# Shaping a minibinder's interface with a PemK/MazF toxin

The target is a type II toxin-antitoxin system PemK/MazF family toxin from Pannonibacter.

Target sequence: MAIKYPVKIKAAPKVGSLYWCSLHPEEHIHIPEFWKKRPVVIISRKNTLHGKVMILPITTDQDNENYENSIELSQGASDKINGKRCWVVCDHVMTVATSRLDFIHAKLPRLETAELAPILELMHSLLAGWC

Starting binder sequence: SDLLMEFIEASYDTLAAGDLDDEMFALVARHAQKAADSYEERALRQGDEEGLRRVRELKRLLAEVIAERAARQ

Predicted starting complex, target first:
């Protein structure tokens, strides 16, 4: 039986916007993988507040510094979260319910197009290669 | 399980919503079209007739929304 959770956000997510996301898989967490809220970037969306979105997770794990499938956010972008160095993990695309999203700040942070462009390019090449 | 098709579908919805500036629209459109081309190639190789029909419809829809956007500029 599926549980319907309330949607905390007020408008349909926009491509490039940053949110907190509860990546908690139905209370069966295998530490350390997805036991907490993490920032995510919206890469695509259904045109609805009560729907699903495709996201990429953002991490501060420094193992990503030289990982070919991760892209480091600019200082300006990381400042919109908490100012720490962080990476978008482009090979970890997920579809999640909008109820998993929460505001990072009162003003919704969003990546500039120029910063989102290489992220989408890498993610696309990985999705196409998996076919 | 078909993330590529999900990406194409979601990208069409994103473009059709009409809330992107020109630069972001172009970026999303380019990647949606590339993804659709990739999916079509796979569907042809695998003999996936249903997938082929669906992606070809999405390619038509993508072309339409892109053309409508260009006409307003």
């Amino acid at each position: 039986m599926a549980i319907k959770y309330p949607v905390k956000i007020k408008a349909a997510p926009k491509v490039g916007s940053l949110y907190w996301c509860s990546l908690h898989p139905e209370e069966h967490i295998h530490i350390p993988e997805f036991w907490k809220k993490r920032p995510v970037v919206i890469i695509s969306r259904k045109n609805t507040l009560h729907g699903k979105v495709m996201i990429l997770p953002i991490t501060t794990d420094q193992d990503n510094e030289n990982y070919e499938n991760s892209i480091e956010l600019s200082q300006g972008a990381s400042d919109k979260i908490n100012g720490k160095r962080c990476w978008v993990v482009c090979d970890h695309v997920m579809t999640v319910a909008t109820s998993r999203l929460d505001f990072i700040h009162a003003k919704l942070p969003r990546l500039e197009t120029a910063e989102l462009a290489p992220i989408l390019e890498l993610m696309h090449s990985l999705l196409a290669g998996w076919c | 399980s078909d993330l590529l098709m999900e990406f194409i579908e979601a990208s069409y919805d994103t473009l059709a919503a009409g809330d992107l500036d020109d630069e972001m629209f172009a970026l999303v459109a380019r990647h949606a079209q590339k993804a659709a081309d990739s999916y079509e190639e796979r569907a042809l190789r695998q003999g996936d007739e249903e997938g082929l029909r669906r992606v070809r419809e999405l390619k038509r829809l993508l072309a339409e929304v892109i053309a409508e956007r260009a006409a307003r500029q």

Every structure and binding outcome described here is a computational prediction, not a measurement.

## Helix 1 and the adjoining loop

Which is predicted to bind more strongly, L3K/A17I or the starting design? The starting design, by far, so it remains the parent sequence on which the next step builds. Binder Leu3 rests against target Val93 and Leu127, while binder Ala17 only grazes target Arg45 and Asn47. The variant cannot be placed reliably on the target. A charged lysine probably suits Leu3's nonpolar surroundings poorly, although the bulkier Ile17 may share the blame.

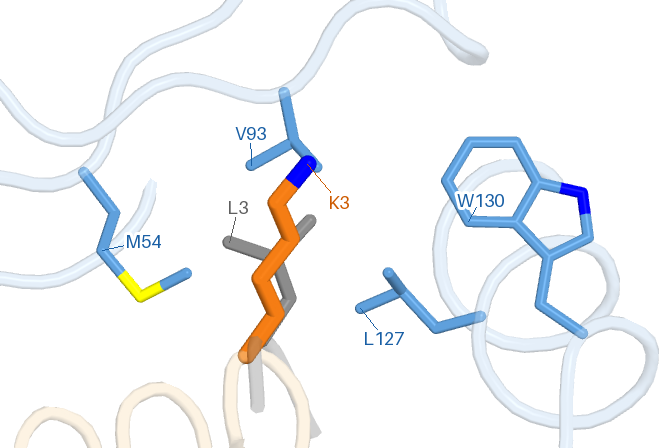
L3K, overlaid on the parent's pose, with the old side chain gray, the new one orange and target Met54, Val93, Leu127 and Trp130 blue. Each close-up shows one of several predicted models, with close polar atoms joined by dashes; the text follows the consensus of the predictions, so the two can differ.

Could T14D boost the binder's predicted affinity? No, it likely stays level, and the replacement is not kept. Binder Thr14 touches target Val15 and hydrogen-bonds to the backbone of target Arg45. Aspartate preserves both interactions, adding a hydrogen bond to target Ser44 and a salt bridge to Arg45. The cost of stripping water from a carboxylate may cancel these gains.

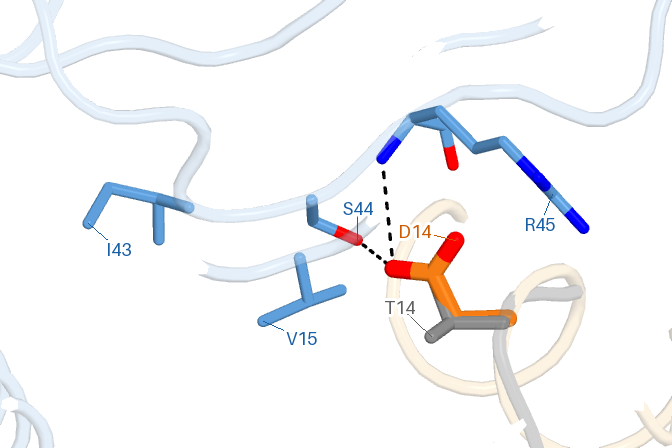
T14D beside target Val15, Ile43, Ser44 and Arg45.

How is F7T/D19W expected to bind compared with the parent sequence? Far more weakly, so it is dropped. Binder Phe7 sits against target Met54, Met123 and Leu127, and Asp19 in the binder's loop forms a salt bridge with target Arg45. No dependable binding mode emerges for the variant. Small, polar threonine probably cannot cover that hydrophobic patch, and tryptophan cannot supply the charge, but this step does not separate the two effects.

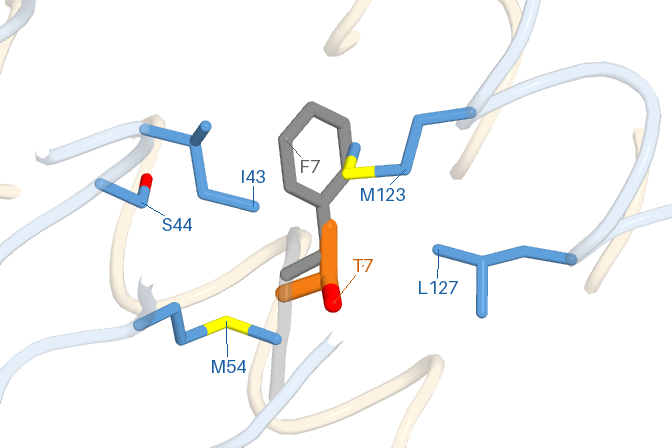
F7T, superimposed on the parent's pose, among target Ile43, Met54, Met123 and Leu127.

## The contact faces of helices 1 and 2

Would you expect E23D/E64R to push affinity up or down? Up, according to the prediction, and the variant becomes the parent sequence. Glu23, near the start of binder helix 2, leans on target Thr113. The shorter aspartate keeps that contact and adds a hydrogen bond, plausibly because its carboxylate is better positioned. Binder position 64, in helix 3, makes no lasting target contact before or after, though an indirect contribution remains possible.

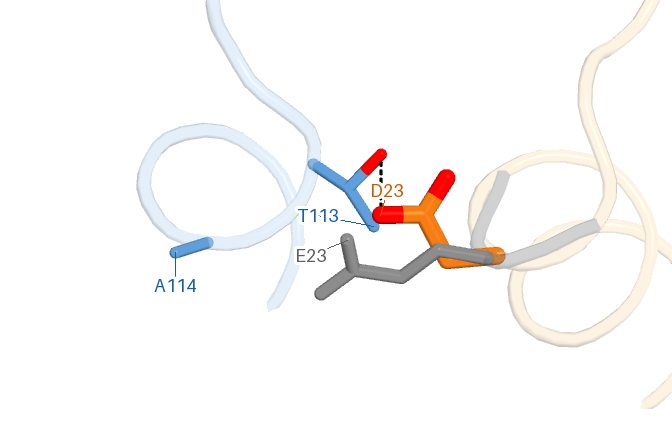
E23D next to target Thr113 and Ala114.

How does L27F/H31W rank against the parent sequence? The parent is predicted to bind far more strongly and is retained. Binder Leu27 nestles among target Thr113, Leu116, Ala117 and Leu120, whereas phenylalanine meets Leu120 and Glu121. Binder His31 contacts target Leu120 and Glu121, whereas tryptophan meets His124.

Elsewhere, binder Thr14, Ala17 and Asp19 gain contacts with target Arg45, but binder Glu6 and Phe7 lose their packing against target Met54. The larger rings together seem to disturb how both helices sit.

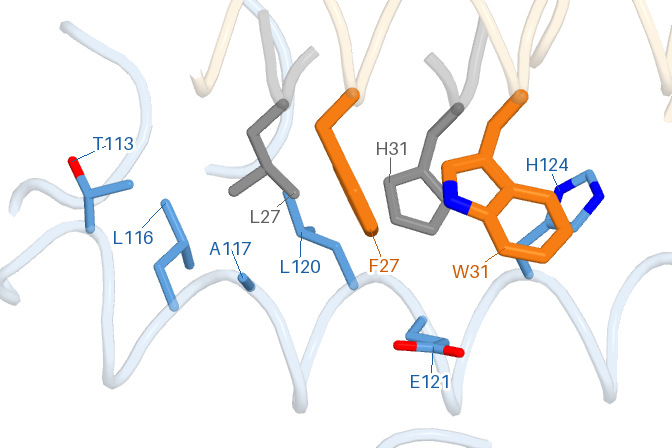
L27F/H31W along target Thr113, Leu116, Ala117, Leu120, Glu121 and His124.

Might E6N/D13W/R42W strengthen modelled binding? No, it likely reduces it, and none of these replacements is kept. Binder Glu6 lies against target Met54 and Thr95 and hydrogen-bonds to the threonine, while asparagine merely brushes Met54. The tryptophans keep the partners of binder Asp13 and Arg42, namely target Lys46 and Cys131. Losing Thr95 is the most visible explanation, though the tryptophans may carry their own cost.

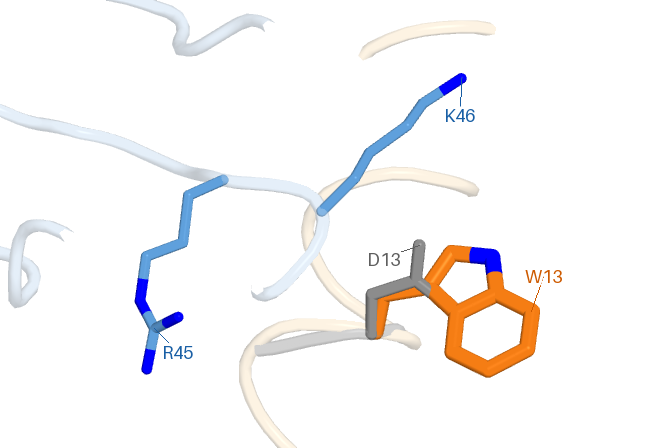
D13W near target Arg45 and Lys46.

What happens to predicted binding with D19E/M24D? It becomes much weaker, and the parent sequence stands. Binder Met24 packs against target Thr113 and Leu116, while binder Asp19 in this parent only skims target Lys14. The variant's position on the target is uncertain. D19E is chemically mild, so the likelier problem is a carboxylate placed against a leucine, although the two replacements are not tested apart.

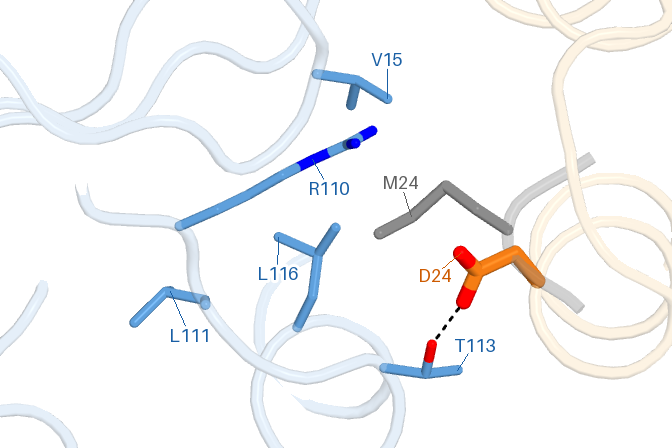
M24D with target Val15, Arg110, Leu111, Thr113 and Leu116.

Which way does F7V/D23Y/M24N move computed affinity? Sharply down, so the variant is discarded. In the parent, binder Phe7 spans target Ile43, Met54, Met123 and Leu127, binder Asp23 hydrogen-bonds to target Thr113, and binder Met24 covers target Thr113 and Leu116. The variant yields no trustworthy complex. Each replacement could hurt: valine is hydrophobic but lacks the ring's reach, tyrosine is much bulkier than aspartate, and asparagine brings a polar amide to a largely nonpolar contact.

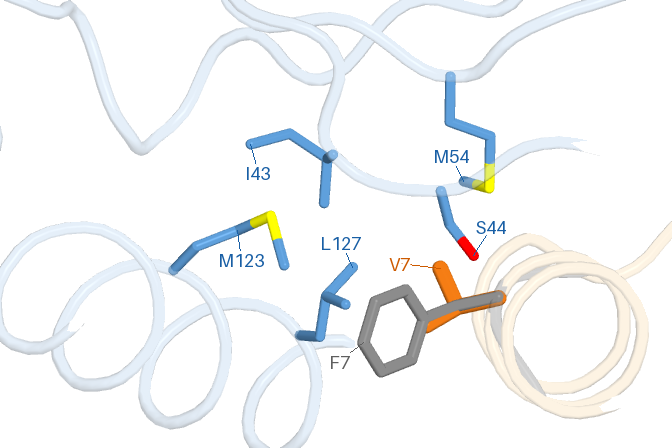
F7V, laid over the parent's pose, with target Ile43, Met54, Met123 and Leu127.

Between E6D and the parent sequence, which should bind more strongly? The parent is predicted to, so Glu6 stays. Binder Asp6 still touches target Met54 but loses both the packing and the hydrogen bond with target Thr95. Because the charge is unchanged, this single replacement suggests that length matters. That fits the earlier asparagine, which is similarly short and also misses Thr95.

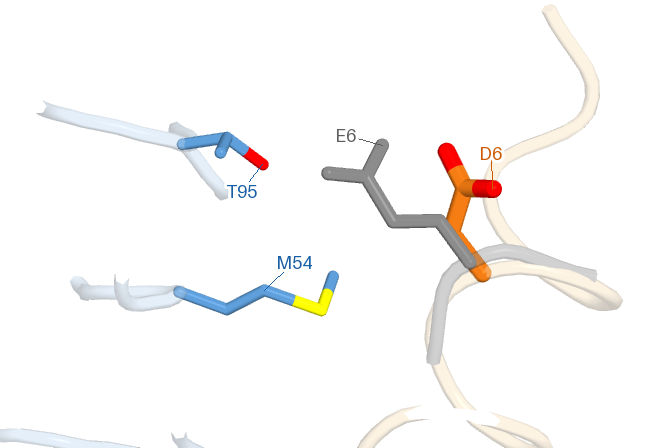
E6D beside target Met54 and Thr95.

Could D19M/D23Y tighten predicted binding? No, it likely weakens it greatly, and the pair is set aside. Binder Asp19 has only a glancing contact with target Lys14, whereas binder Asp23 hydrogen-bonds to target Thr113. The variant finds no convincing placement. Tyrosine may be too large to reproduce that close polar contact, but it appears only alongside other replacements, and removing the loop's negative charge could matter too.

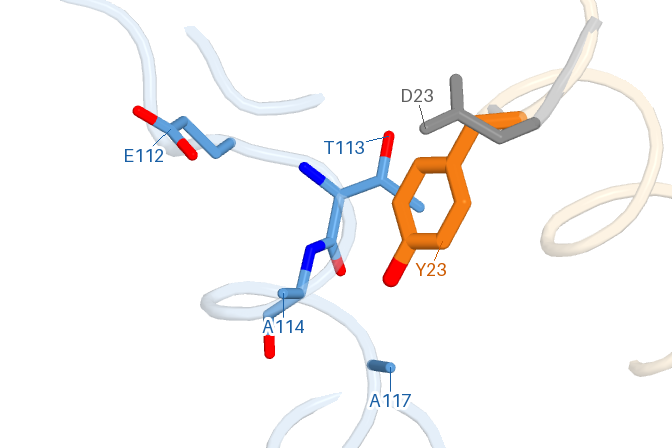
D23Y, overlaid on the parent's pose, near target Glu112, Thr113, Ala114 and Ala117.

## Around target Ser44 and along the target helix

How does A10L/R30Y compare with the parent sequence in modelled binding? It binds more tightly, and both replacements are carried forward. Binder Ala10 scarcely reaches target Ser44, Arg45 and Met54. Leucine packs against all of them, as well as Lys46 and Lys52. Meanwhile, binder Arg30 gives up its salt bridge with target Glu121, which tyrosine only grazes. The fuller packing at position 10 probably outweighs that loss.

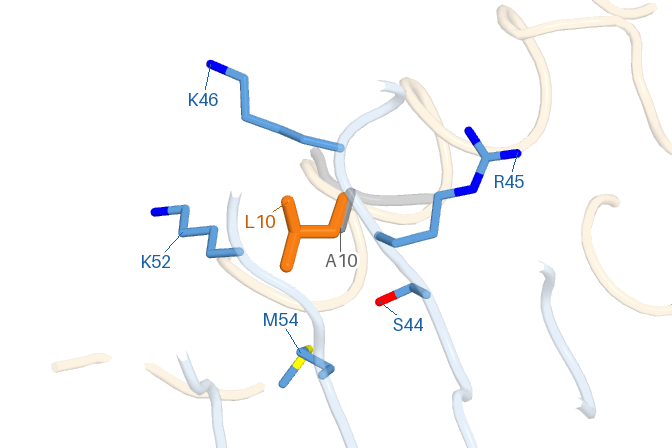
A10L among target Ser44, Arg45, Lys46, Lys52 and Met54.

Do you think H31Y raises or lowers predicted affinity? It raises it, and Tyr31 joins the parent sequence. Binder His31 lies against target Leu120 and Glu121. Tyrosine retains those contacts, hydrogen-bonds to Glu121 and extends to target His124, which also gains a hydrogen bond from binder Ser38. A single ring tipped with a hydroxyl appears well matched to this mixed nonpolar and polar surface.

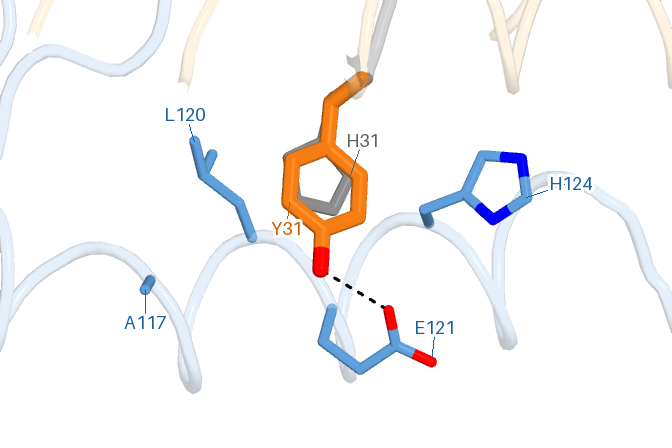
H31Y facing target Ala117, Leu120, Glu121 and His124.

Which has the higher computed affinity, S11L/M24L or the parent sequence? The parent, by a wide margin, so it is kept. Binder Ser11 lightly touches target Ser44, but Leu11 meets target His124 in a shifted pose. Binder Leu24 keeps methionine's contacts with target Thr113 and Leu116 and adds Ala117.

Although binder Phe7, Asp13 and Thr14 gain contacts, binder Leu3 leaves target Leu127 and binder Glu6 leaves target Thr95. Extra bulk at position 11 may force this rearrangement, though branching at position 24 could contribute.

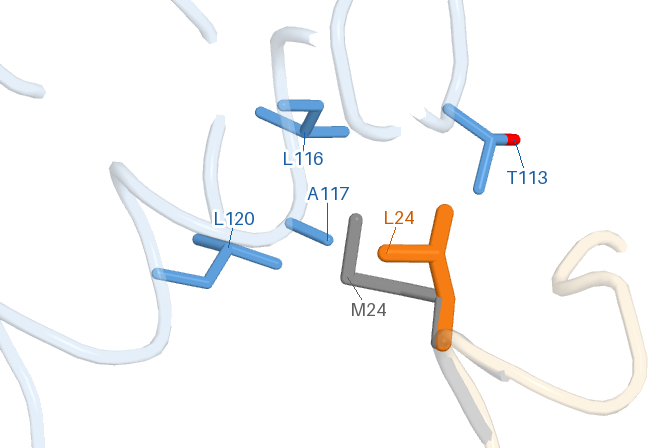
M24L, with the old binder laid onto the new pose, beside target Thr113, Leu116, Ala117 and Leu120.

Can L10R/M24D improve expected binding? No, it likely reduces it severely, and neither replacement is adopted. Binder Leu10 fits against target Ser44, Arg45, Lys46 and Met54, and binder Met24 against target Thr113 and Leu116. No reliable arrangement is found for the variant. Arginine would bring positive charge toward basic neighbours, while aspartate again puts charge beside Leu116. Either mismatch might be enough.

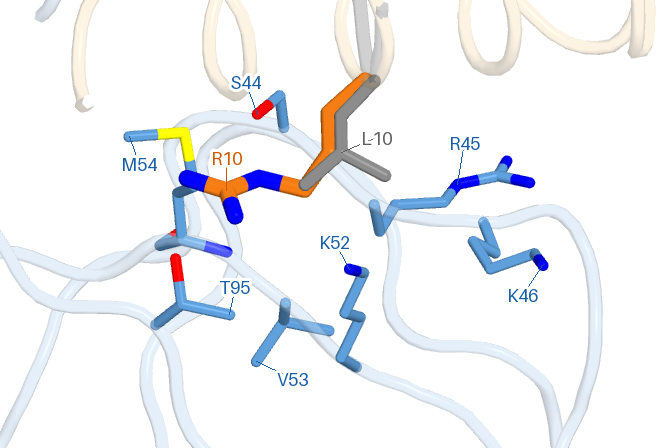
L10R, superimposed on the parent's pose, among target Ser44, Arg45, Lys46, Lys52 and Met54.

How is D23R/K34L/A35P predicted to bind relative to the parent sequence? Far more weakly, leaving the parent unchanged. Binder Asp23 contacts target Thr113. Binder Lys34 forms a salt bridge with target Glu121 and lies along target His124, which binder Ala35 just brushes. The variant has no well-defined position on the target. This step reverses one charge, removes another and introduces a proline likely to distort helix 2, so it cannot single out a cause.

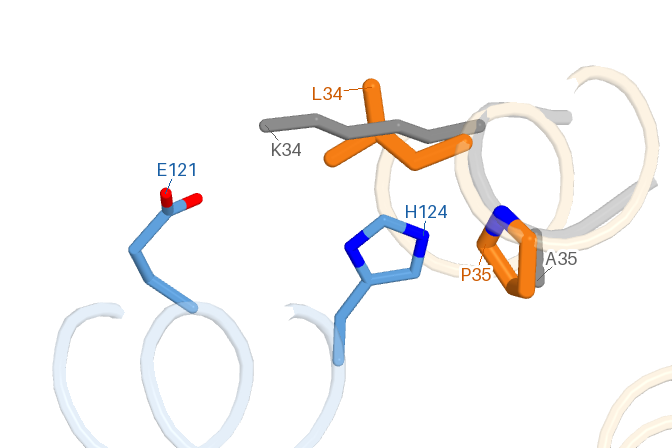
K34L/A35P, laid over the parent's pose, opposite target Glu121 and His124.

Does L10A send modelled affinity up or down? Down, so Leu10 is retained. Alanine reduces leucine's packing against target Ser44, Arg45 and Met54 to marginal contact and no longer reaches Lys46. Binder Glu6 also loses a salt bridge with target Lys52, although binder Phe7 gains contact with target Leu127. This reversal isolates position 10 and supports the idea that leucine contributes to the earlier A10L/R30Y gain.

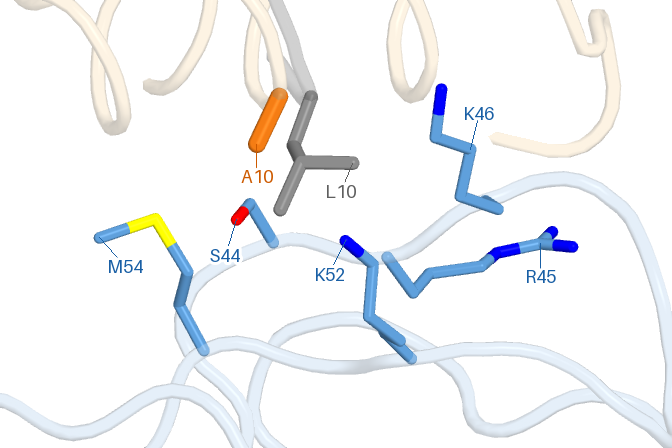
L10A with target Ser44, Arg45, Lys46, Lys52 and Met54.

Where does L10N/T14D/D37E rank against the parent sequence? The variant appears stronger in the prediction and becomes the parent. Binder Asn10 gives up leucine's contacts with target Lys46 and Met54, but stays against Ser44 and Arg45 and hydrogen-bonds to Ser44. Binder Asp14 trades threonine's contacts with target Val15 and the Arg45 backbone for a salt bridge with Arg45. Binder position 37 has no persistent target contact either way, and binder Glu6 loses its salt bridge with target Lys52.

Polar pairing may therefore substitute for hydrophobic bulk here. T14D alone makes no clear difference in the starting design, so the gain may come from Asn10 or depend on the combination.

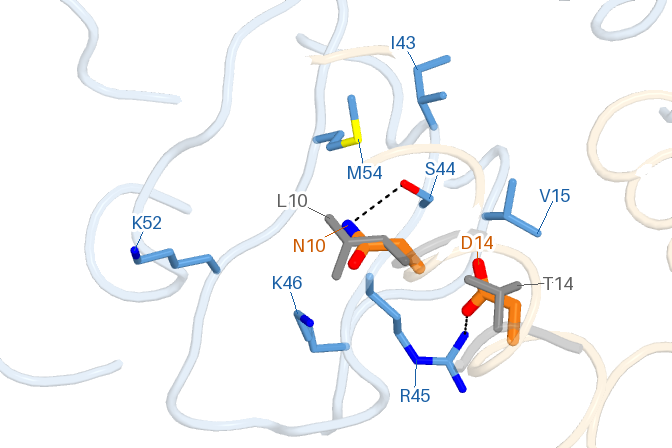
L10N/T14D near target Val15, Ser44, Arg45, Lys46 and Met54.

## The ends of helix 2's contact face

Could D23S/A35N increase computed affinity? No, it likely lowers it greatly, and the parent sequence is kept. Binder Asp23 rests on target Thr113, and binder Ala35 is only just in reach of target His124. The variant cannot be positioned with confidence. Serine removes a charge and asparagine may crowd a tight spot, but these modest contacts do not explain so large a drop.

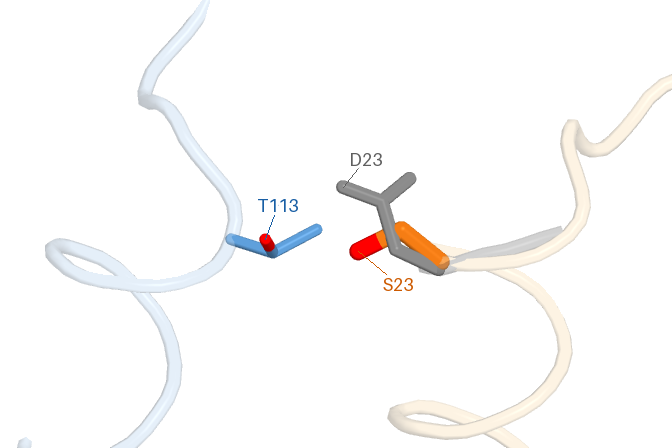
D23S, overlaid on the parent's pose, beside target Thr113.

How is K34L on its own expected to bind? Much more weakly than the parent sequence, so Lys34 stays. The binder's lysine pairs its charged tip with target Glu121 and also lies against target His124. With leucine, no credible complex emerges. Leucine offers hydrocarbon but lacks the charge and reach, suggesting that the salt bridge is important. K34L could thus account for the earlier D23R/K34L/A35P result, without showing that the other replacements are harmless.

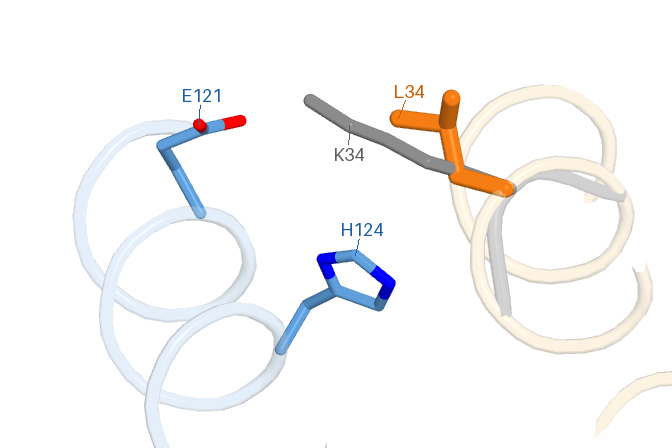
K34L, superimposed on the parent's pose, with target Glu121 and His124.

## The whole interface

The best design overall carries A10N/T14D/E23D/R30Y/H31Y/D37E/E64R. It is predicted to bind far better than the starting design, and its interface is modelled with confidence.

Final binder sequence: SDLLMEFIENSYDDLAAGDLDDDMFALVAYYAQKAAESYEERALRQGDEEGLRRVRELKRLLARVIAERAARQ

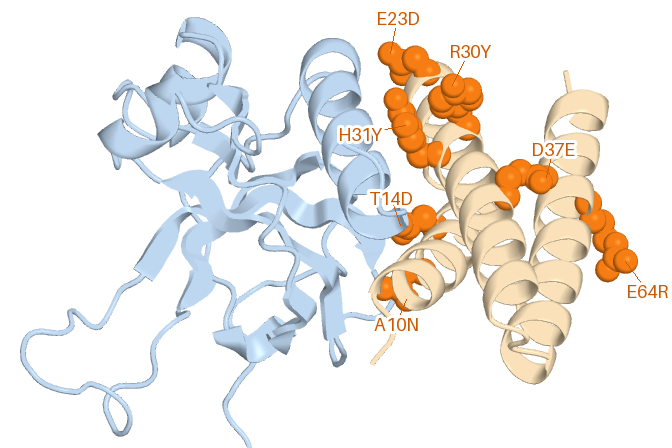
The final complex, with the target pale blue, the binder pale orange and the side chains that differ from the start shown as orange spheres.

On binder helix 1, the predictions favor a hydrophobic beginning: Leu3 and Leu4 against target Leu127, and the large ring of Phe7 against target Ile43, Met54 and Met123. Binder position 6 does best with glutamate, long enough to hydrogen-bond to target Thr95. At position 10, leucine is preferred to alanine, and the best combination has binder Asn10 hydrogen-bonding to target Ser44 while binder Asp14 and the loop's Asp19 pair with target Arg45.

On helix 2, they favor a short, acidic Asp23 at target Thr113, followed by nonpolar Met24 and Leu27 over the target surface around Leu116. Farther along, binder Tyr31 covers target Leu120 and hydrogen-bonds to target Glu121, while the long, positively charged Lys34 of the binder makes a salt bridge with the same glutamate.

The predictions argue most directly against shortening binder Glu6, returning position 10 to alanine and replacing Lys34 with leucine. Less certainly, because these replacements come in groups, they disfavor charge at position 3, small side chains at 7, arginine at 10, extra bulk at 11 or 23, polar residues at 24, phenylalanine at 27 paired with tryptophan at 31, and proline or asparagine at 35.